Target, a bacterial LytTR family DNA-binding domain-containing protein: MDIQLICDESIRESIEKKLINKGFIINDKAAFVFYEKNYSEKKYIFAKDNDYNFSMLKFEDIIYFESDDKKTYVITEDTKLEVKEKLYELEKQLLLKNFFRINKSHIVNILKIHKIIPWIDSKLILEMDNGDKLSVTRTYNDNFKKRIGL

Starting binder, a nanobody (VHH): QVQLVESGGGSVQAGGSLRLSCVASGDTSSINEMGWFRQAPGKEREGVAALNIGSGRTYYADSVKGRFTVSLDNAKNTVYLQMNSLKPEDTALYYCAARSRVRSRRGYSTLKLYWGQGTQVTVSA

Computed backbone of the complex, before any changes:
């Protein structure tokens, strides 16, 4: 049985060995997830300020994350700040939250989607609450529609 | 800002042909995709055809493949939709659309969508 494992890195090797010994196959794209209880309970993230300070941003205020030139940014109504996490790490941390990866470069807060605009080539365009428009690309489209109930 | 103006609509008998034109004006250098949508009365708007300006890749809805052709004249900033073998079900208001990638007011890269007013195509049996 294929499963995705999401747990703290300090225990990952031990848990993987146990699961593989029981006949599981670890696959990050599996339909079912083993999620460590209390992994990523936070409702906030720290971001770098332009003046070398850190700001705490509540998830409810985040509109989306963007990967650009190997850096990851968090976008709120008023700011764009760098975060240390990569999109794949954020995807794991936010798995049980109201966030969803819509293309190789973006994770959006589903609760901050204002409009969904059908586009040609099986794409959807999301207008976010701040007016930014982002593309749900073909690869992500079916899972996105399932996630939001379209 | 980008303005899109369609022309070439009209009435034609089934099996006939029409060519729609869409002229883009204004800040056209940032446009990276242009295409056509249509909407029949009582139906949702649907994508018909599109062209990516950088790659030249085209897309067609299954219902029009082999009958419709999208093309671009860069010198005139004009996208065309050649519609052949028209059917009554092709009757709709046809809209030109453009997509550009622009910086937002706060410097973020985002998409902008532009729509024309539409041109009517009527295909009689």
């Amino acid at each position: 049985m294929d499963i995705q494992l999401i747990c703290d890195e300090s225990i990952r090797e031990s848990i993987e060995k146990k699961l593989i010994n029981k006949g599981f196959i670890i696959n990050d794209k599996a339909a079912f997830v083993f999620y460590e209880k209390n992994y990523s309970e936070k409702k906030y993230i720290f971001a770098k300020d332009n003046d070398y300070n850190f700001s705490m941003l509540k998830f409810e205020d985040i509109i989306y994350f963007e990967s650009d030139d190997k850096k990851t940014y968090v976008i709120t109504e008023d700011t764009k700040l760098e975060v240390k996490e990569k999109l794949y790490e954020l995807e794991k941390q936010l798995l049980l939250k109201n966030f969803f990866r819509i293309n190789k470069s973006h994770i959006v807060n589903i609760l901050k989607i204002h409009k969904i605009i059908p586009w040609i080539d099986s794409k959807l365009i999301l207008e976010m609450d701040n007016g930014d428009k982002l593309s749900v690309t073909r690869t992500y489209n079916d899972n996105f529609k399932k996630r939001i109930g379209l | 800002q980008v303005q899109l103006v369609e022309s070439g609509g009209g009435s034609v008998q089934a099996g006939g042909s029409l060519r729609l034109s869409c002229v883009a004006s204004g800040d056209t250098s940032s446009i990276n995709e242009m295409g056509w949508f249509r909407q029949a009365p009582g139906k949702e708007r649907e994508g018909v055809a599109a062209l990516n300006i950088g790659s030249g890749r085209t897309y067609y809805a299954d219902s029009v493949k082999g009958r419709f052709t999208v093309s671009l004249d860069n010198a005139k900033n004009t996208v065309y939709l050649q519609m052949n073998s028209l059917k009554p079900e092709d009757t709709a208001l046809y809209y030109c659309a453009a997509r550009s990638r622009v910086r937002s007011r706060r410097g973020y890269s985002t998409l902008k969508l532009y729509w024309g007013q539409g041109t009517q195509v009527t295909v009689s049996a």

The site consists mostly of strands. Target Ile117, Trp119, Ile120 and Ile125 form a hydrophobic patch beside Asp121 and Lys123, and the strand around target Lys133 offers backbone hydrogen bonds. In the starting binder, Phe37, Ala97, Leu113 and Trp115 gather around target Trp119, while CDR3 also reaches target Ile75, Glu77 and Lys80.

Every structure and binding outcome here is computed, not measured. Residues are numbered sequentially along each chain, without an antibody numbering scheme. Each variant edits the template, the best binder so far.

What is the verdict on Ala97Phe/Leu111Phe?

Result: Unfavourable, with weaker predicted binding. In the template's CDR3, Ala97 rests against target Trp119, while Leu111 lies against target Lys133 and Leu134 and pairs with the Lys133 backbone. The variant cannot be placed reliably on the target. The larger rings may crowd these contacts, though neither edit can be blamed alone.

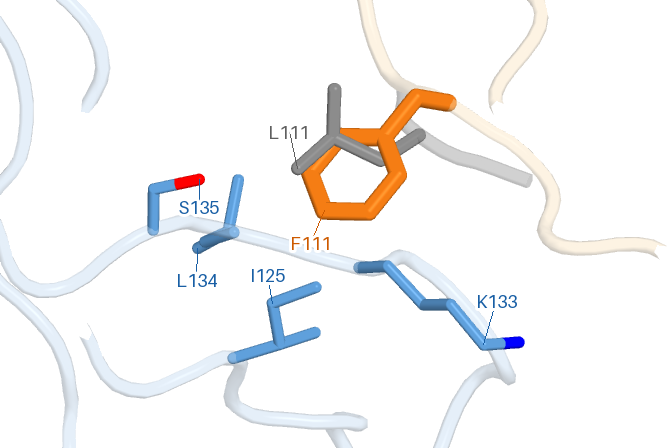
Leu111Phe is shown with the old side chain gray, the new one orange, and target Ile125, Lys133, Leu134 and Ser135 blue. The close-ups each come from a single predicted structure, whose polar contacts are dashed; the text follows the consensus of the predictions, so the two can differ.

If we swap in Ala98Val/Ser109Asn, does the binder hold the target any differently?

Result: Yes, it is predicted to lose hold. In CDR3, Ala98 only grazes target Trp119, as Ser109 does target Glu66. With both enlarged, no dependable binding arrangement emerges, and such light contacts do not explain why.

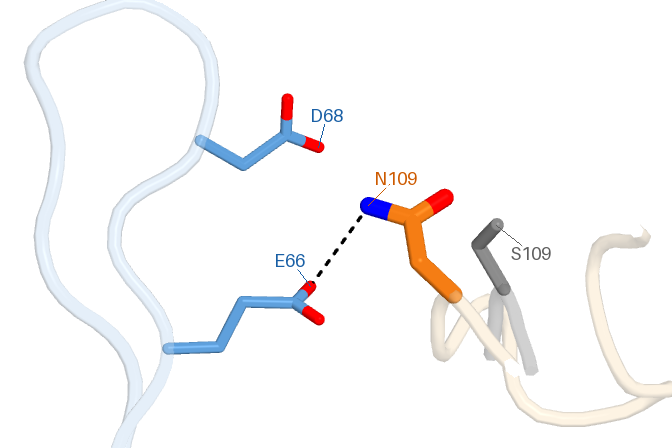
Ser109Asn is shown with target Glu66 and Asp68.

Suppose Tyr59Arg/Ser104Phe is introduced. What happens to binding?

Result: It is expected to weaken. Tyr59 in CDR2 leans on target Asp121, and Ser104 in CDR3 brushes target Asp132. Arginine might seem a natural partner for aspartate, but the variant's placement is too uncertain to show any pairing. Either edit could be responsible.

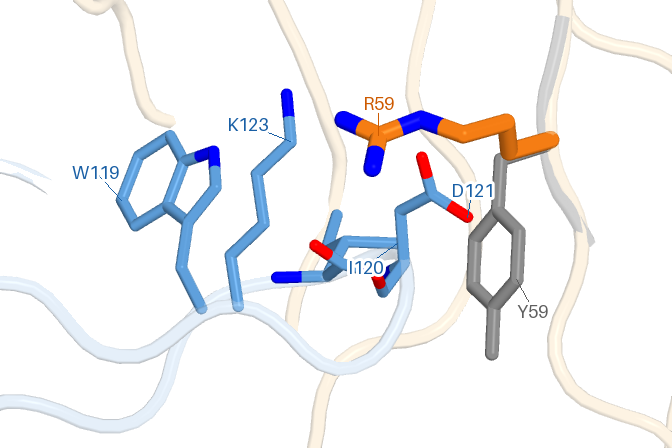
Tyr59Arg is laid onto the earlier design's pose, with target Trp119, Ile120, Asp121 and Lys123.

Is Ala98Glu good or bad news for binding?

Result: Bad news, as predicted binding suffers. Binder Ala98 hardly reaches target Trp119, yet glutamate here leaves the complex poorly defined. The position may have little room for a larger side chain, which would also fit the earlier variant containing valine.

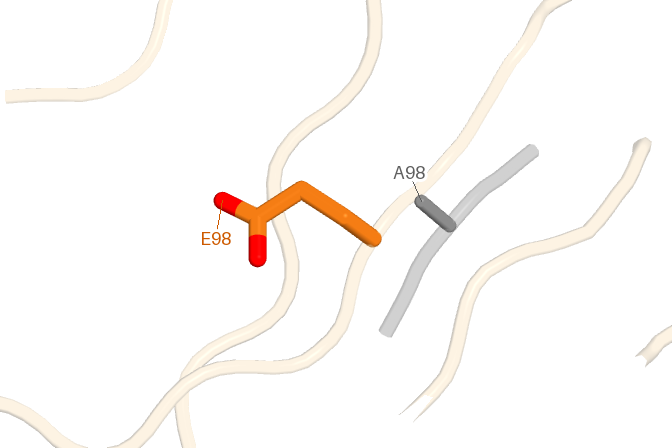
Ala98Glu is shown with no target residue close enough to be drawn.

What is the verdict on Glu33Trp/Arg106Lys/Tyr108Pro?

Result: Unfavourable, with weaker modelled binding. Glu33 in CDR1 hydrogen-bonds to target Trp119. In CDR3, Arg106 bonds to the backbone of target Glu77, and Tyr108 sits against target Ile75 and Lys80. The variant has no trustworthy placement. Tryptophan removes a hydrogen-bond acceptor, lysine changes the donor geometry and proline restricts the loop, so any of them could contribute.

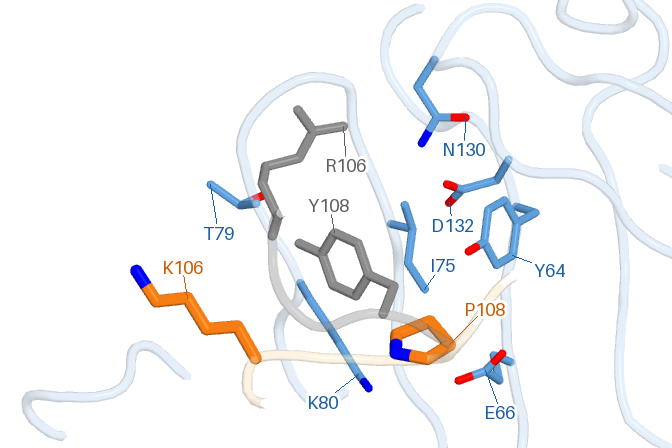
Tyr108Pro/Arg106Lys is laid onto the earlier design's pose, with target residues including Ile75, Thr79 and Lys80.

If we swap in Ser109Gly/Leu111Val, does the binder's hold change?

Result: Yes, it is predicted to hold on better, and this variant becomes the template. Binder Val111 keeps the backbone bond and packing with target Lys133, but nestles against target Ile125 instead of Leu134. Binder position 109 trades a faint contact with target Glu66 for one with His106.

The binder also shifts. Its Tyr108 leaves target Lys80 for Asn103 and Thr137 and gains a backbone hydrogen bond to target His106, while its Thr110 loses a bond to the target Lys133 backbone. A shorter hydrophobic side chain and a flexible glycine may together let CDR3 settle more comfortably.

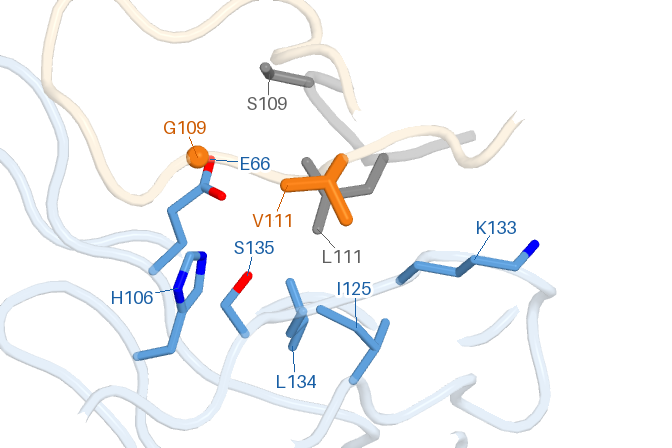
Leu111Val/Ser109Gly is shown with target residues including Glu66, His106, Ile125 and Lys133.

Suppose Tyr108Ala is introduced. What happens to binding?

Result: Little change is predicted, and the template keeps its tyrosine. Binder Tyr108 lies against target Asn103, Lys104 and Thr137, with a backbone bond to His106, whereas alanine merely skims target Ser67 and Ser105. The tyrosine's contacts apparently bring little net benefit.

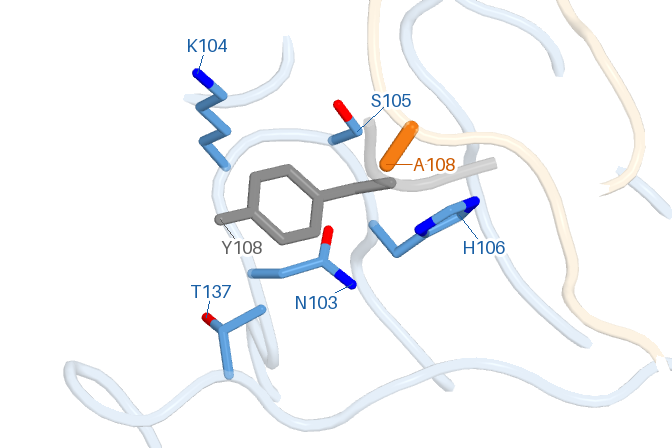
Tyr108Ala is shown with target Asn103, Lys104, Ser105, His106 and Thr137.

Is Arg57Gly good or bad news for binding?

Result: Good news, as predicted binding rises, and the edit joins the template. Arg57 in CDR2 sits close to target Arg138, bringing positive charges together. Glycine makes no lasting contact with the target, so the gain plausibly comes from removing repulsion.

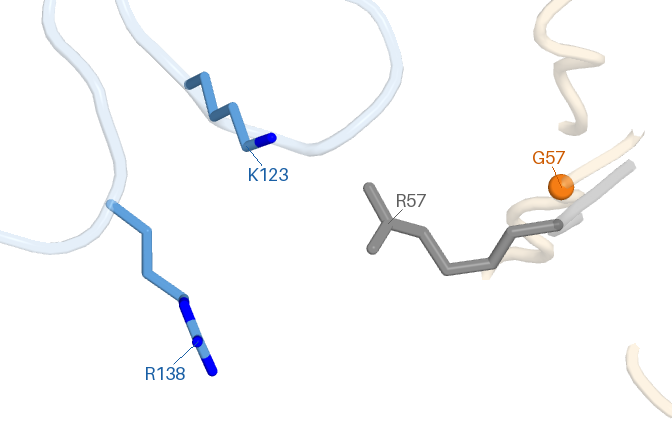
Arg57Gly is shown with target Lys123 and Arg138.

What is the verdict on Tyr59Arg alone?

Result: Very unfavourable, with far weaker predicted binding. Binder Tyr59 covers target Ile120 and Asp121. Arginine forms a salt bridge with that aspartate, but gives up the isoleucine and approaches the positive target Lys123. Binder Val111 also loses touch with target Ile125. The salt bridge seems a poor exchange for lost hydrophobic packing and added repulsion, consistent with the earlier variant containing this edit.

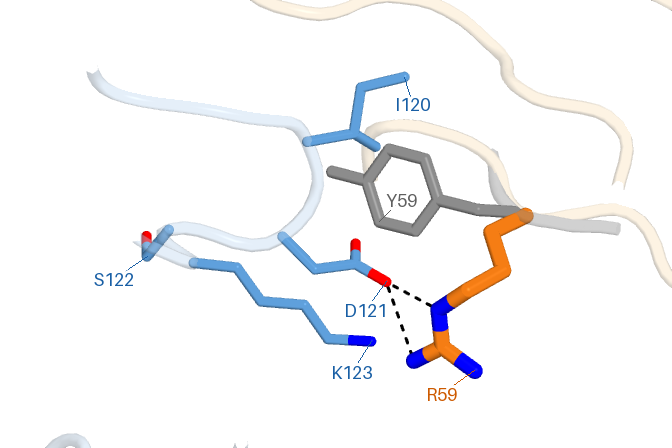
Tyr59Arg is shown with target Ile120, Asp121, Ser122 and Lys123.

If we swap in Gly109Arg/Thr110Ile, does the binder hold on any differently?

Result: Yes, it is predicted to lose much of its hold. In the template's CDR3, Gly109 lightly touches target Glu66 and His106, while Thr110 rests on target Asp132 and Leu134. The variant finds no convincing fit, perhaps because the loop as it stands cannot accommodate the added bulk.

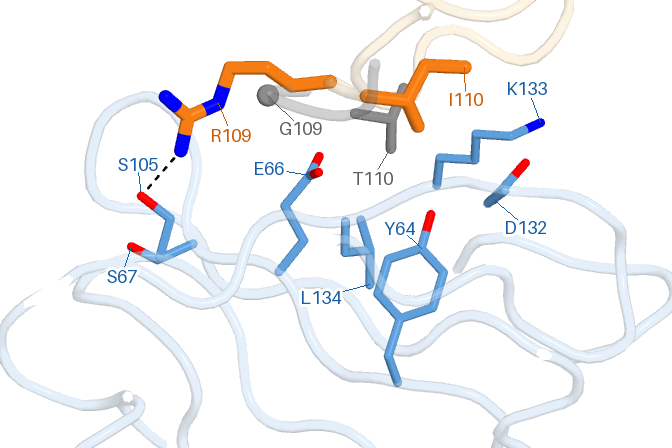
Gly109Arg/Thr110Ile is shown with target residues including Glu66, Asp132 and Leu134.

Suppose Tyr108Ala/Gly109Arg/Thr110Ile is introduced. What happens to binding?

Result: It is expected to improve greatly, and all three edits enter the template. Where glycine made only glancing contact, binder Arg109 forms salt bridges with target Glu66 and Asp68. It also hydrogen-bonds to target Ser105 and the Ser67 backbone, while its own backbone bonds to target Glu66 and His106. Binder Ile110 stays against target Asp132 but no longer Leu134. Elsewhere, binder Arg103 pairs with target Asp68, although near the positive Lys80, and binder Arg106 bonds to the target Asp78 backbone.

Only Tyr108Ala separates this variant from the previous one. In the outgoing template, Tyr108 just grazes target His106, and alanine only brushes target Tyr64, Glu66, Ile75 and Lys80. Removing the ring probably gives arginine room to reach the acidic patch. An edit that is neutral alone on an earlier template can thus be decisive in combination.

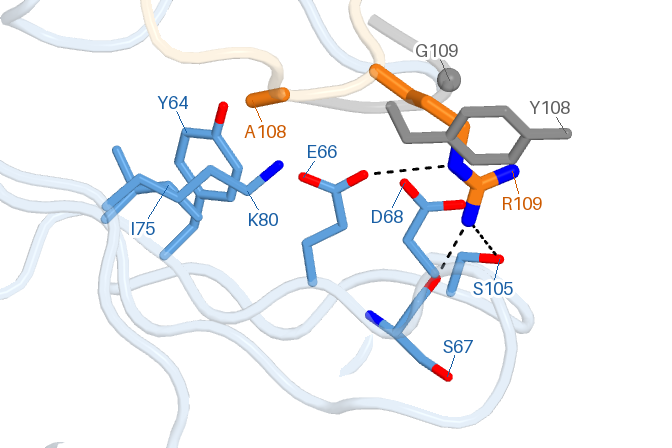
Gly109Arg/Tyr108Ala is shown with target residues including Glu66, Ser67, Asp68 and Ser105.

Is Gly35Asp/Ala98Leu good or bad news for binding?

Result: Bad news, as predicted binding falls steeply. Gly35 in CDR1 and Ala98 in CDR3 lie just within reach of target Ile120 and Trp119, respectively. The edited binder cannot be positioned with confidence. Charge beside the hydrophobic patch, extra bulk or both may be at fault.

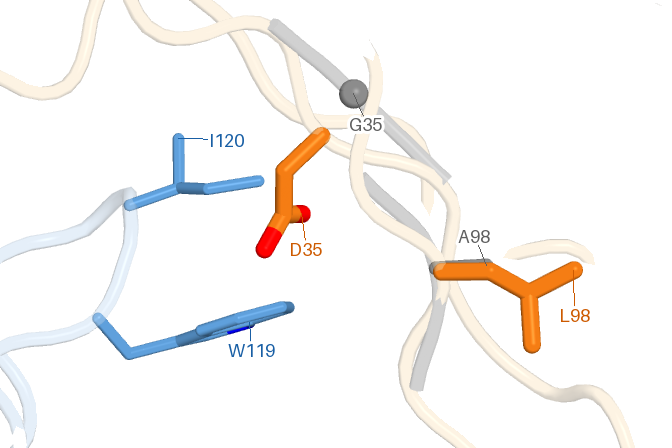
Gly35Asp/Ala98Leu is laid onto the earlier design's pose, with target Trp119 and Ile120.

What is the verdict on Gly35Tyr?

Result: Very unfavourable, with much weaker computed binding. Binder Gly35 scarcely meets target Ile120, and tyrosine leaves no reliable complex. Since this replacement is uncharged, lack of space is the simplest inference covering both it and aspartate.

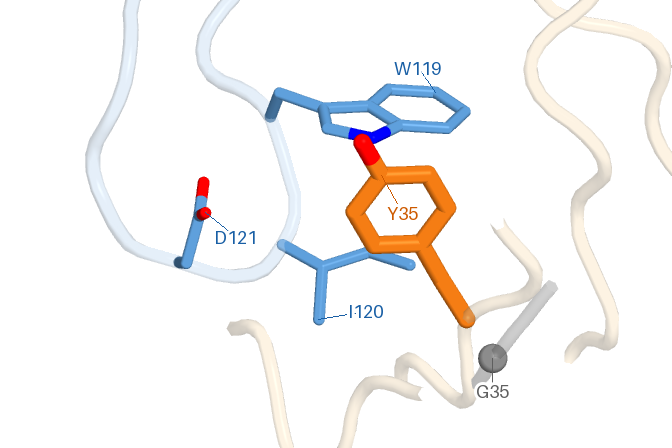
Gly35Tyr is laid onto the earlier design's pose, with target Trp119, Ile120 and Asp121.

If we swap in Ser55Thr, does the binder's hold change?

Result: Not really, as predicted binding is about the same, and the template stands. Neither serine nor threonine at this CDR2 position keeps contact with the target, so the extra methyl group probably has little to act on.

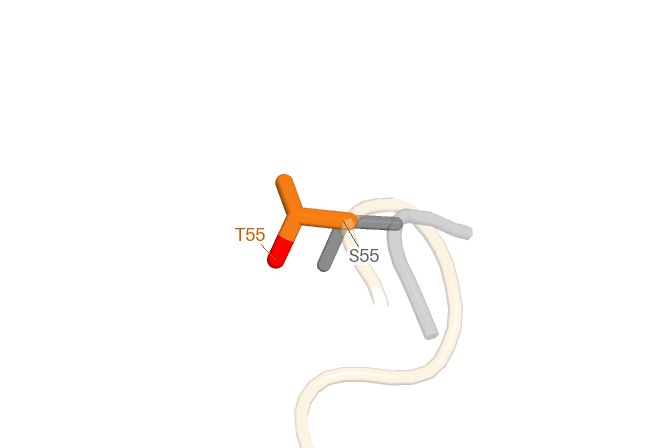
Ser55Thr is shown with no target residue near enough to be drawn.

Suppose Met34Leu/Arg99Glu is introduced. What happens to binding?

Result: Little change is expected, and neither edit is kept. Position 34 in CDR1 has no persistent target contact either way. In CDR3, Glu99 lies against target Trp119 as arginine does, and turns a like-charge encounter with target Lys123 into a salt bridge. However, binder Arg109 loses its bridge to target Glu66, which may cancel the benefit.

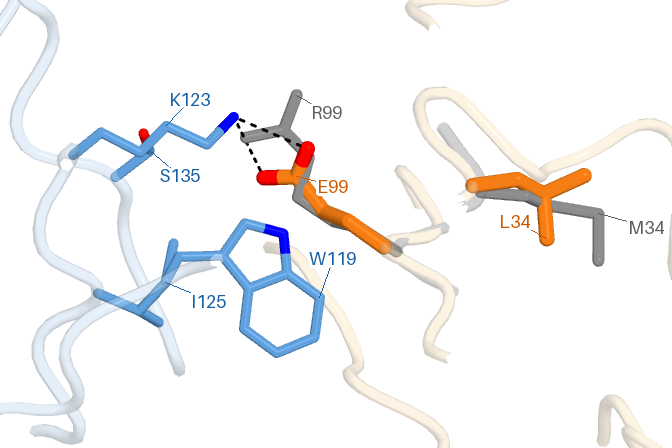
Arg99Glu/Met34Leu is shown with target Trp119, Lys123, Ile125 and Ser135.

The best design carries Arg57Gly/Tyr108Ala/Ser109Arg/Thr110Ile/Leu111Val relative to the start. It is predicted to bind far better, with a confidently modelled interface.

Final sequence: QVQLVESGGGSVQAGGSLRLSCVASGDTSSINEMGWFRQAPGKEREGVAALNIGSGGTYYADSVKGRFTVSLDNAKNTVYLQMNSLKPEDTALYYCAARSRVRSRRGARIVKLYWGQGTQVTVSA

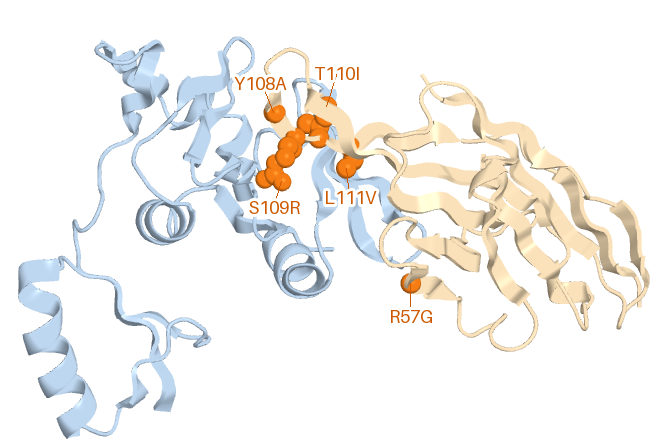
The whole final complex is shown with the target pale blue, the binder pale orange and the side chains that differ from the start as orange spheres.

The predictions favour a binder that surrounds the hydrophobic patch at target Trp119 and Ile120 with aromatic and nonpolar side chains. Binder Phe37, Ala50, Tyr59, Ala97, Leu113 and Trp115 supply these, and Glu33 adds a hydrogen bond, although most of these positions are not tested singly. At binder position 111, a compact hydrophobic residue appears to suit the backbone pairing with target Lys133. The acidic target Glu66 and Asp68 are best served by binder Arg109, supported by Arg103 and flanked by Ile110 and, crucially, a small residue at 108.

The predictions argue against bulk or negative charge at binder positions 35 and 98, positive charge at binder 57 near target Arg138, trading binder Tyr59 for arginine, and keeping binder Tyr108 beside Arg109 and Ile110.